The starting design was a 113-residue nanobody modelled against adenylyl-sulfate kinase from Bacteroidota. All structures and binding effects described here were computed, and would need experiments to confirm them.

Target sequence: MLLIQFTGLSGAGKTTLALAVKEKCARRNIPLEVIDGDECRKTISKDLGFTRKDREENIRRLGVLANSYRQKASVSIIAAINPFETSREELRQLYNAPVVWIDCHIKSLIARDTKGLYRRALLPEYDIGKLRNLSGINDFFEPPAEAELIIKTDKESIEESAGKIYSFILEKLGH

Starting nanobody: DVQLQASGGGSVQAGGSLRLSCVASQNIEDFSLMGWYRQVPGSQRERVALIFDGITYYAGSVEGRFTISRDNAKNSIYLQMNNLKPEDSAVYYCRALYYRGYWGQGTQVTVSS

Structure prediction before any mutation:
Amino acid sequence: MLLIQFTGLSGAGKTTLALAVKEKCARRNIPLEVIDGDECRKTISKDLGFTRKDREENIRRLGVLANSYRQKASVSIIAAINPFETSREELRQLYNAPVVWIDCHIKSLIARDTKGLYRRALLPEYDIGKLRNLSGINDFFEPPAEAELIIKTDKESIEESAGKIYSFILEKLGH
Amino acid sequence: DVQLQASGGGSVQAGGSLRLSCVASQNIEDFSLMGWYRQVPGSQRERVALIFDGITYYAGSVEGRFTISRDNAKNSIYLQMNNLKPEDSAVYYCRALYYRGYWGQGTQVTVSS
Repeated sequence: MLLIQFTGLSGAGKTTLALAVKEKCARRNIPLEVIDGDECRKTISKDLGFTRKDREENIRRLGVLANSYRQKASVSIIAAINPFETSREELRQLYNAPVVWIDCHIKSLIARDTKGLYRRALLPEYDIGKLRNLSGINDFFEPPAEAELIIKTDKESIEESAGKIYSFILEKLGH
Repeated sequence: DVQLQASGGGSVQAGGSLRLSCVASQNIEDFSLMGWYRQVPGSQRERVALIFDGITYYAGSVEGRFTISRDNAKNSIYLQMNNLKPEDSAVYYCRALYYRGYWGQGTQVTVSS
């Protein structure tokens, strides 16, 4: 089974693209499972916060979950922010998981603000509504220097981006 | 495809300086990441310096001695290498992330005692 780890800032389009890629794979009878980091924080990672240790532990749990589909699926995608090189390298070592960088310029993310998270992260320090743990704004995001594929969602349509990820998957599967 | 052309390698005595240049075939403003790696024979390529969104990152062994910089008008990045040591001797490679990872051809740096 091919396990792919996404990385990218919130709102970059990771889940949308993973689902679009799943649909493309389904047309070719390639079963694909999407492991959504936001959903997993409501379930298997409900006990975790947003410290570096918690974020690293979350990615480890997502890796275990993604790998558990190896008998049902040909491909698993971890759709998460995945902000640290140490976590990315661990998944690469354990699961041979290539990194796909879902790259959207921070200015475009702030302008889109599809989840309202960026406006909350940019509130003044005294505001009770301020979000304090958004990667790329008030928390760390390390550039994925060993990414094997980079997707520029601020410059591409969903279809263009999903097509590139789909082609990458076919290449990795030996098609 | 992206082409990267590295230059500026050579031989220098310990304590000396060299400046590496890497010219890209495409507008480097479109790249997600650029940097320098190095390799000694029989070892894996090691990361030396990266530049990402105006932020610079360095390997601990070169921090304070090497400086990565970027010139968008010349479509280039640079590596200023000061206080060179014999352990800095390697083939140096330019790297860029666009849609894929791309490598330049290496440039040899040789630091003699």

Residues are numbered sequentially along each chain, not by an antibody scheme. The nanobody sat across the target strands bearing Trp101 and Ile150, and the loop from Pro143 to Glu148. Its CDR1 reached target Trp101, Asp103, Lys152 and Lys155, while CDR2 lay against the loop. CDR3 ran along the Ile150 strand toward the helix carrying Lys164 and Glu171. From the binder's framework, Tyr37 hydrogen-bonded to target Glu146, and Arg47 formed salt bridges with Glu85 and Glu146.

## Step 1: p.Tyr99Ser

Binder Tyr99, in CDR3, made a backbone-to-backbone hydrogen bond with target Ile150. It also lay against Lys152, Glu156 and Lys164 and hydrogen-bonded to Glu156. Set against the starting design, the p.Tyr99Ser variant was a weaker predicted binder. Serine kept only the backbone bond, probably being too short to reach the other partners.

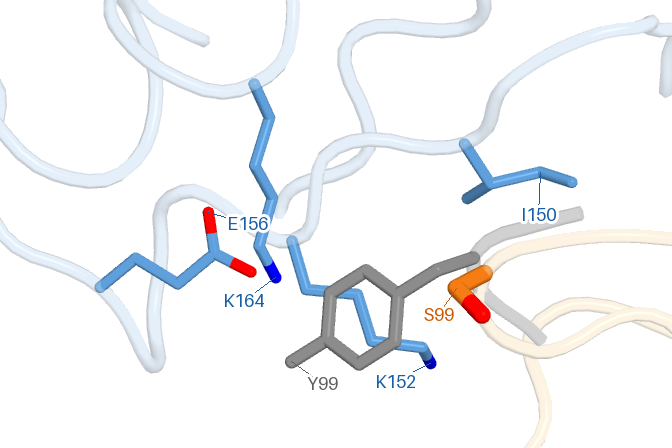
The p.Tyr99Ser substitution, with the old side chain in gray, the new one in orange, and target Ile150, Lys152, Glu156 and Lys164 in blue. Only one of the repeated predictions is pictured each time, with dashes for its possible hydrogen bonds; the text goes by what most predictions agree on, which may be fewer bonds.

## Step 2: p.Tyr57Ile

In CDR2, binder Tyr57 rested on target Pro143. The computed verdict on p.Tyr57Ile was much worse binding. The variant could not be placed reliably, so its contacts were unknown. Aromatic rings often stack well on proline, and branched isoleucine may have been a poor replacement for that flat face.

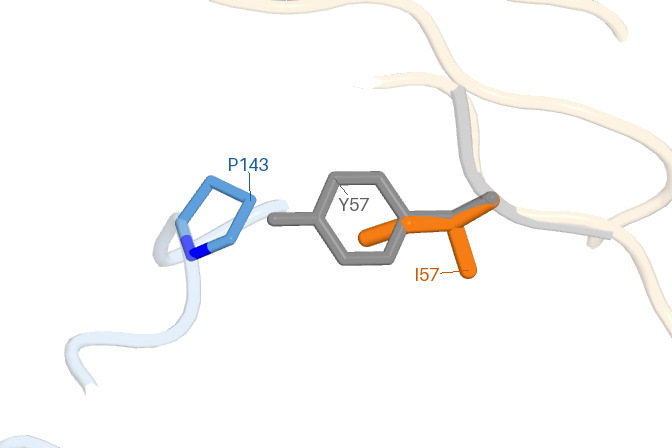
The p.Tyr57Ile variant laid onto the earlier design's pose, beside target Pro143.

## Step 3: p.Tyr98Met

Binder Tyr98, in CDR3, leaned against target Lys152. In the model, p.Tyr98Met seemed to hurt binding badly. Methionine only grazed target Ile150, and neighbouring binder Tyr99 also lost touch with Lys152. The rigid ring may have supported the long lysine side chain in a way that flexible methionine could not.

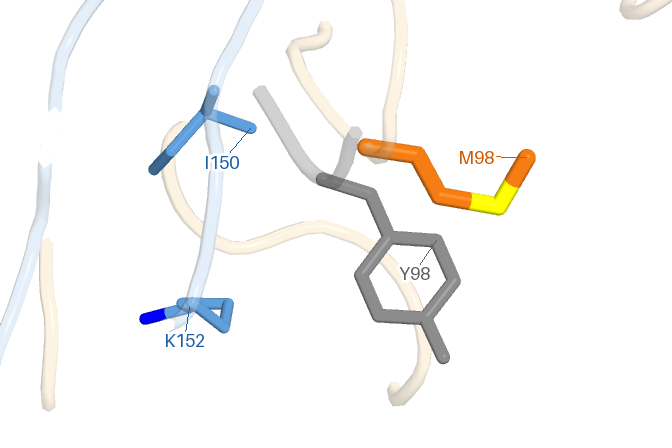
The p.Tyr98Met substitution with target Ile150 and Lys152.

## Step 4: p.Tyr99Lys

This step returned to binder Tyr99 and its contacts with target Ile150, Lys152, Glu156 and Lys164. With p.Tyr99Lys, predicted affinity fell sharply. No dependable pose emerged. Although lysine might in principle have paired with Glu156, it removed the ring and brought positive charge near two target lysines, a plausible source of repulsion.

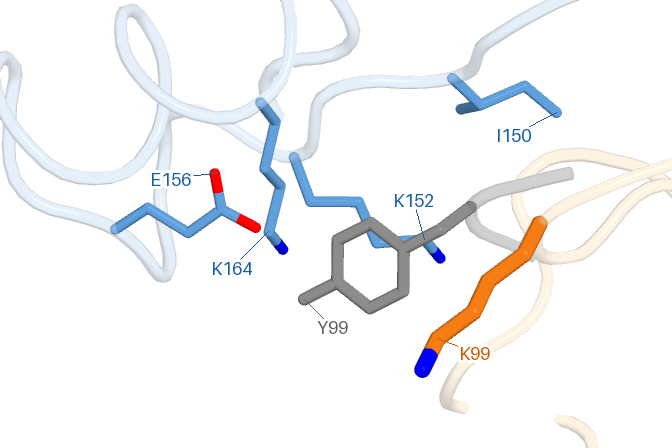
The p.Tyr99Lys substitution with target Ile150, Lys152, Glu156 and Lys164.

## Step 5: p.Leu33Val

Binder Leu33, in CDR1, nestled against target Pro143 and Ala145. The p.Leu33Val variant was predicted to bind far more weakly than the best design so far, still the starting one. Valine touched target Trp101 instead, and binder Arg95 lost its hydrogen bond to the Ala145 backbone. Being nonpolar was apparently not enough without leucine's reach.

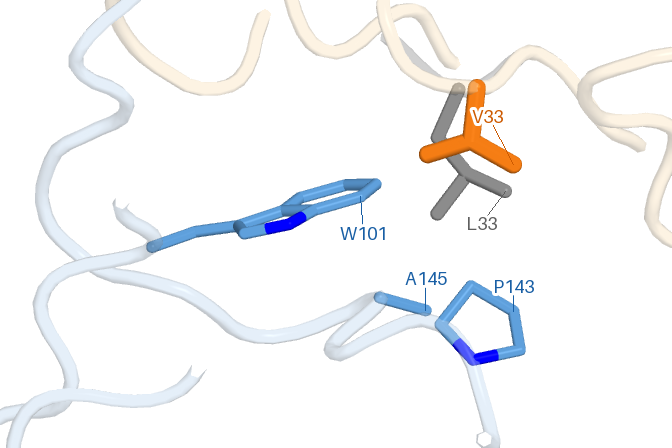
The p.Leu33Val substitution with target Trp101, Pro143 and Ala145.

## Step 6: p.Leu33Ala

Alanine was next to replace binder Leu33 beside target Pro143 and Ala145. Modelled binding worsened greatly with p.Leu33Ala. Alanine contacted only Trp101, and the interface rearranged. Binder Tyr37 traded target Glu146 for the Ala145 backbone, Arg47 traded Glu85 for Glu142, Asp53 bonded to the target's Ile106 backbone, and Leu97 left Ala145. These new polar contacts seemingly could not make up for the lost nonpolar fit.

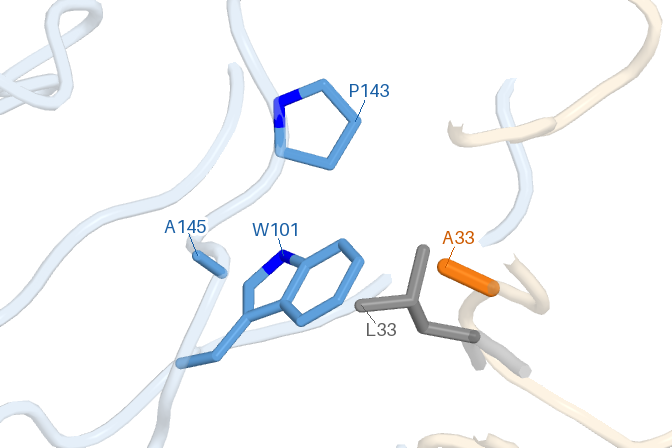
The p.Leu33Ala substitution with target Trp101, Pro143 and Ala145.

## Step 7: p.Ser32Thr

Binder Ser32, in CDR1, sat against target Trp101 and hydrogen-bonded to Asp103 and Lys152. The prediction suggested that p.Ser32Thr hurt binding. Threonine lost both bonds and merely brushed Lys152. Binder Asp30 and Tyr98 lost their contacts too, while Glu29 paired with target Lys155 and Phe31 met His105 and Lys155. One added methyl group appeared enough to shift CDR1 out of a snug site.

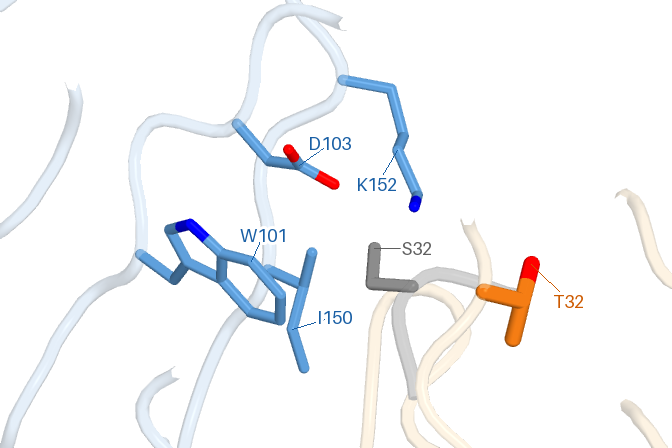
The p.Ser32Thr substitution with target Trp101, Asp103, Ile150 and Lys152.

## Step 8: p.Phe52Lys

Binder Phe52, in CDR2, touched target Trp101 and Pro143. With p.Phe52Lys, the computed affinity for the target rose. Lysine gave up Pro143 but stayed against Trp101 and formed a salt bridge with Asp103, while binder Arg47 gained contact with target Ala145. Lysine probably suited this spot because its hydrocarbon stem could cover the tryptophan while its charged tip approached the acid. This variant became the best design so far.

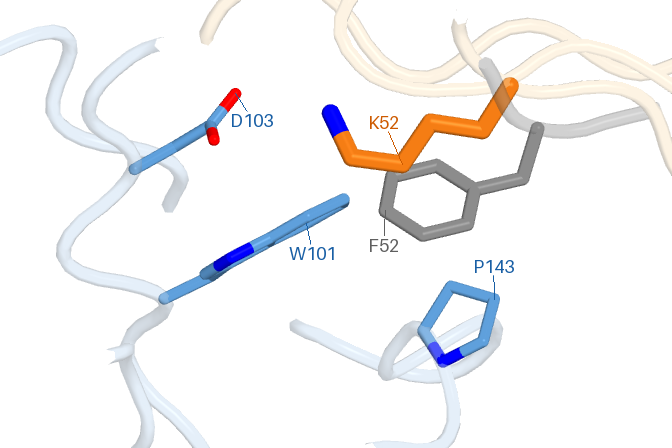
The p.Phe52Lys substitution with target Trp101, Asp103 and Pro143.

## Step 9: p.Tyr99Ile

With Lys52 carried forward, binder Tyr99 still bonded to target Ile150 and lay among Lys152, Glu156 and Lys164. The p.Tyr99Ile variant was a weaker predicted binder than the best design so far. Like serine, isoleucine retained only the backbone bond, and binder Arg47 slipped off target Ala145. Nonpolar bulk alone did not seem to replace tyrosine's ring and hydroxyl.

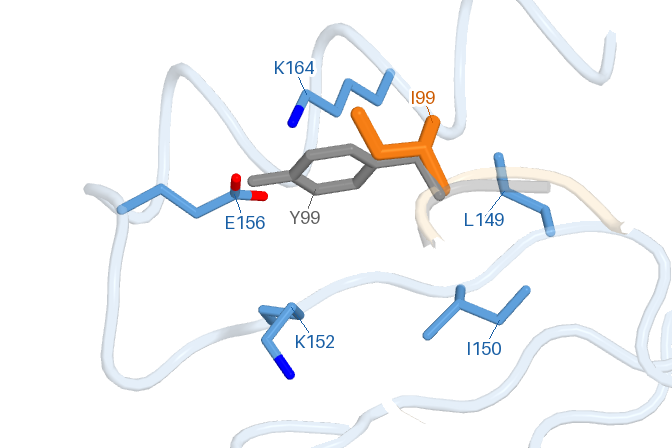
The p.Tyr99Ile substitution with target Leu149, Ile150, Lys152, Glu156 and Lys164.

## Step 10: p.Arg100Ala

Binder Arg100, in CDR3, lay along target Leu149 and made a salt bridge with Glu171. For p.Arg100Ala, the computed verdict was worse binding. Alanine lost both partners and scarcely reached Ile150. Binder Tyr99 also parted from target Lys164, and Arg47 from Ala145. Arginine's length and charge had probably helped to secure this end of CDR3.

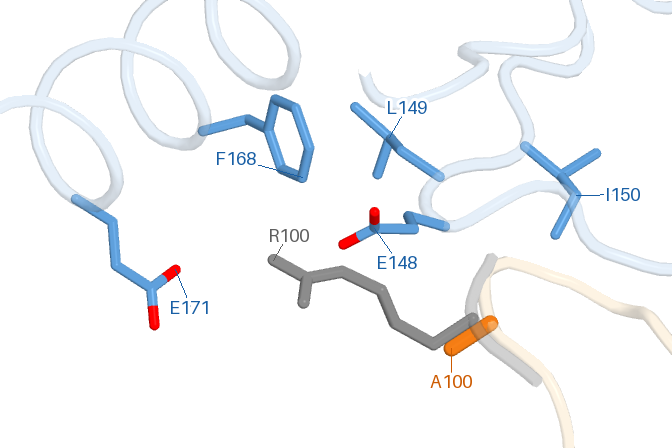
The p.Arg100Ala substitution with target Glu148, Leu149, Ile150, Phe168 and Glu171.

## Step 11: p.Gly101Pro

Binder Gly101, in CDR3, had no lasting contact with the target. In the model, p.Gly101Pro seemed to help binding. Proline settled against target Glu148, and binder Arg95 gained a salt bridge with Glu146. Besides adding contact surface, proline restricts a backbone that glycine leaves flexible, and so may have held CDR3 in a suitable shape. The variant with Lys52 and Pro101 became the best design so far.

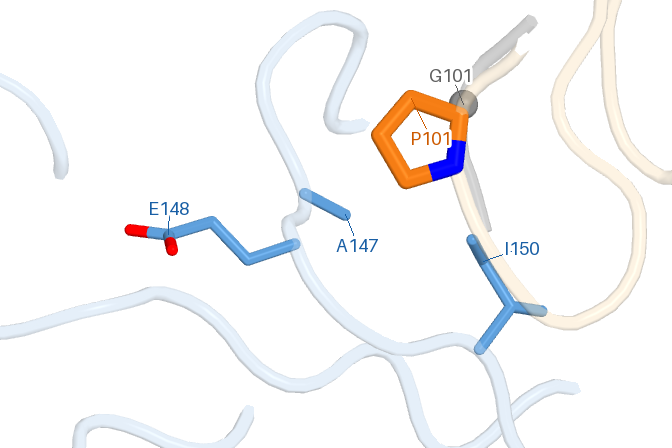
The p.Gly101Pro substitution with target Ala147, Glu148 and Ile150.

## Step 12: p.Asp30Glu

Binder Asp30, in CDR1, hydrogen-bonded through its backbone to target Lys152 and formed a salt bridge with Lys155. With p.Asp30Glu, predicted affinity stayed about where it was. Glutamate kept the backbone bond but not the salt bridge, and binder Tyr99 lost its hydrogen bond to target Glu156. Those two interactions may have contributed little individually. Asp30 was retained.

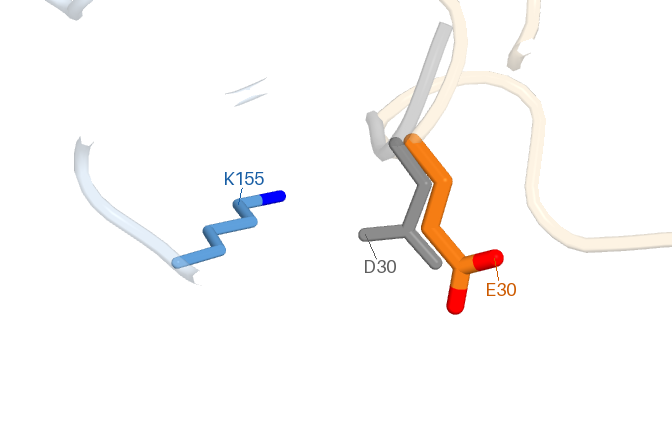
The p.Asp30Glu substitution with target Lys155.

## Step 13: p.Pro101Leu

The recently added binder Pro101 rested against target Glu148. Compared with the best design so far, the p.Pro101Leu variant was a much weaker predicted binder. Its position on the target was too uncertain to assign contacts. Leucine may have been too bulky here, and it also lacked proline's restraint on the backbone.

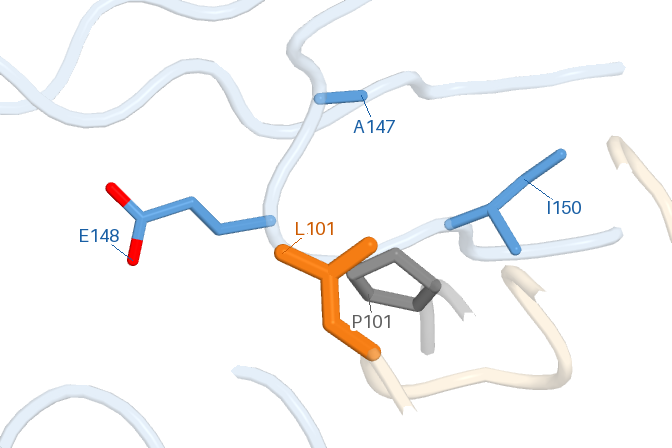
The p.Pro101Leu substitution with target Ala147, Glu148 and Ile150.

## Step 14: p.Ser32Arg

Binder Ser32 still touched target Trp101 and bonded to Asp103 and Lys152. Computed binding worsened markedly with p.Ser32Arg. Arginine contacted Trp101, Asp103 and His105 and even formed a salt bridge with Asp103. However, the bond to Lys152 disappeared, as did the bridge from binder Arg47 to target Glu146. Together with threonine, this suggested a site with little room for anything larger than serine, even with a matching charge.

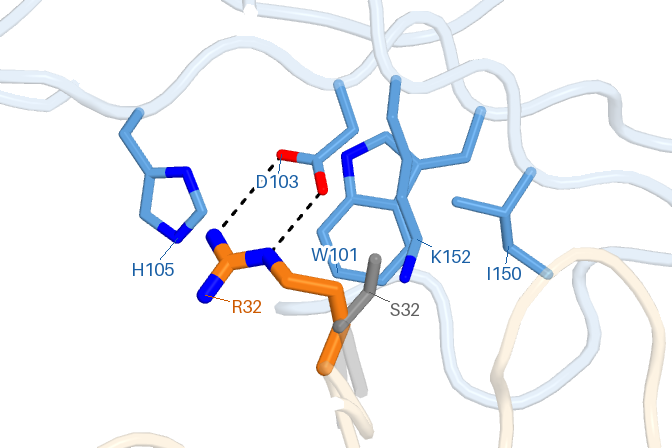
The p.Ser32Arg substitution with target Trp101, Asp103, His105, Ile150 and Lys152.

## Step 15: p.Arg95Tyr

Binder Arg95, in CDR3, hydrogen-bonded to the backbone of target Ala145 and paired with Glu146. By prediction, p.Arg95Tyr appeared to weaken binding. Tyrosine preserved the hydrogen bond but, being uncharged, could not keep the salt bridge. Binder Tyr99 also lost its bond to target Glu156 and its contact with Lys164, and Arg100 left Leu149. The cost may thus have included a wider loosening of CDR3.

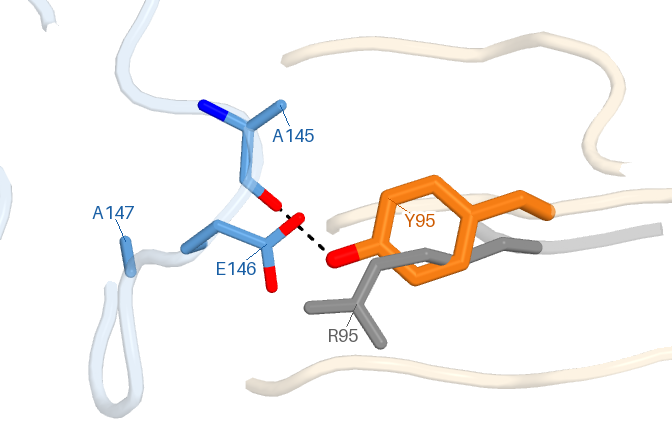
The p.Arg95Tyr substitution with target Ala145, Glu146 and Ala147.

## Step 16: p.Arg100Glu

This step reversed the charge of binder Arg100, the partner of target Leu149 and Glu171. With p.Arg100Glu, modelled affinity dropped steeply. Glutamate found no stable partner. Binder Tyr37 and Arg47 lost target Glu146, and Leu50 lost Ala145, while new contacts joined binder Asp30, Lys52 and Asp53 to target Lys155, Pro143 and Ile106, respectively. Repulsion from Glu171 probably displaced the nanobody, which would explain a heavier penalty than alanine's.

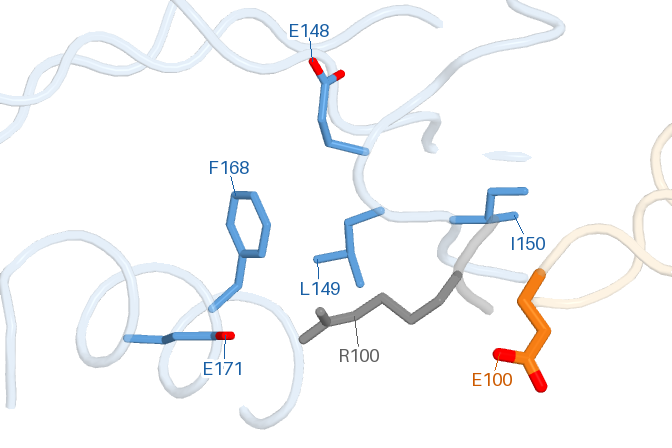
The p.Arg100Glu substitution with target Glu148, Leu149, Ile150, Phe168 and Glu171.

## Step 17: p.Tyr99Arg

Binder Tyr99 now hydrogen-bonded to target Ile150 and Glu156 and lay against Lys152 and Lys164. The p.Tyr99Arg variant was expected to bind more weakly than the best design so far. Arginine kept only the backbone bond and placed its positive charge near Lys164. The loss of tyrosine's side-chain contacts was the likely common cost at this position, though the contacts did not explain why lysine had fared worse than arginine.

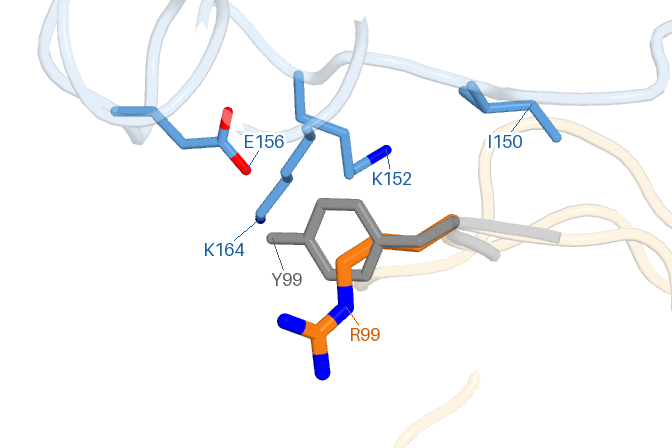
The p.Tyr99Arg substitution with target Ile150, Lys152, Glu156 and Lys164.

## Step 18: p.Leu33Pro

By this stage, binder Leu33 touched target Trp101 as well as Pro143 and Ala145. The computed verdict on p.Leu33Pro was much worse binding. The model gave no trustworthy placement. Like valine and alanine, proline lacked leucine's reach, and it may also have distorted the CDR1 backbone.

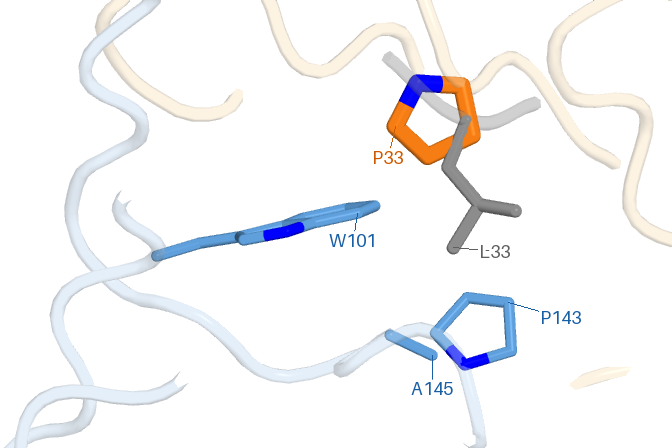
The p.Leu33Pro substitution with target Trp101, Pro143 and Ala145.

## The resulting design

The best design overall carried p.Phe52Lys/p.Gly101Pro. It was predicted to bind far better than the starting nanobody, with a confidently modelled interface. Binder Lys52 still lay against target Trp101, but its salt bridge with Asp103 was absent from this model, so that bridge remained an uncertain explanation for its benefit.

Final nanobody: DVQLQASGGGSVQAGGSLRLSCVASQNIEDFSLMGWYRQVPGSQRERVALIKDGITYYAGSVEGRFTISRDNAKNSIYLQMNNLKPEDSAVYYCRALYYRPYWGQGTQVTVSS

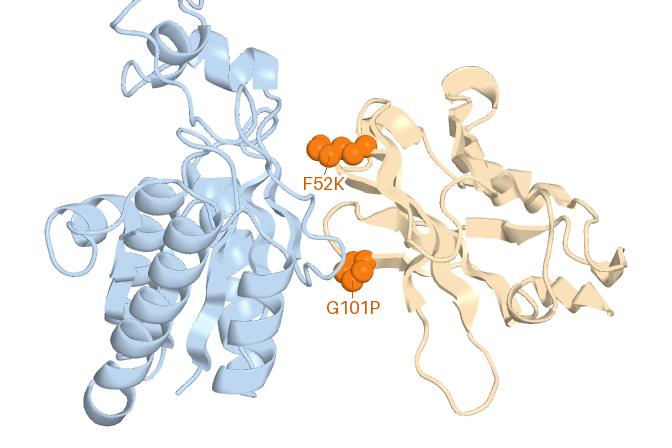
The whole final complex, with the target in pale blue, the binder in pale orange and the side chains that differ from the start as orange spheres.

## What the target wanted from a binder

The predictions favored a closely fitted cover over target Trp101, Pro143 and Ala145, with leucine at binder position 33, tyrosine at 57 and lysine at 52. Beside it, small Ser32 suited target Asp103 and Lys152. Binder Tyr37, Arg47, Leu50 and Leu97 also contributed contacts, but were never varied.

Along CDR3, the predictions favored tyrosines at 98 and 99 against the target's lysines, with the backbone of 99 bonded to Ile150. Arginines at 95 and 100 matched target Glu146 and Glu171, and proline was preferred at 101, next to target Glu148. Position 30 accepted either acidic residue.

They disfavored shortening Leu33, enlarging Ser32, replacing the tyrosines at 57, 98 or 99, and putting leucine at 101. Positive charge at 99 and negative charge at 100 were also best avoided. A new salt bridge did not guarantee better predicted binding when existing contacts were lost in making it.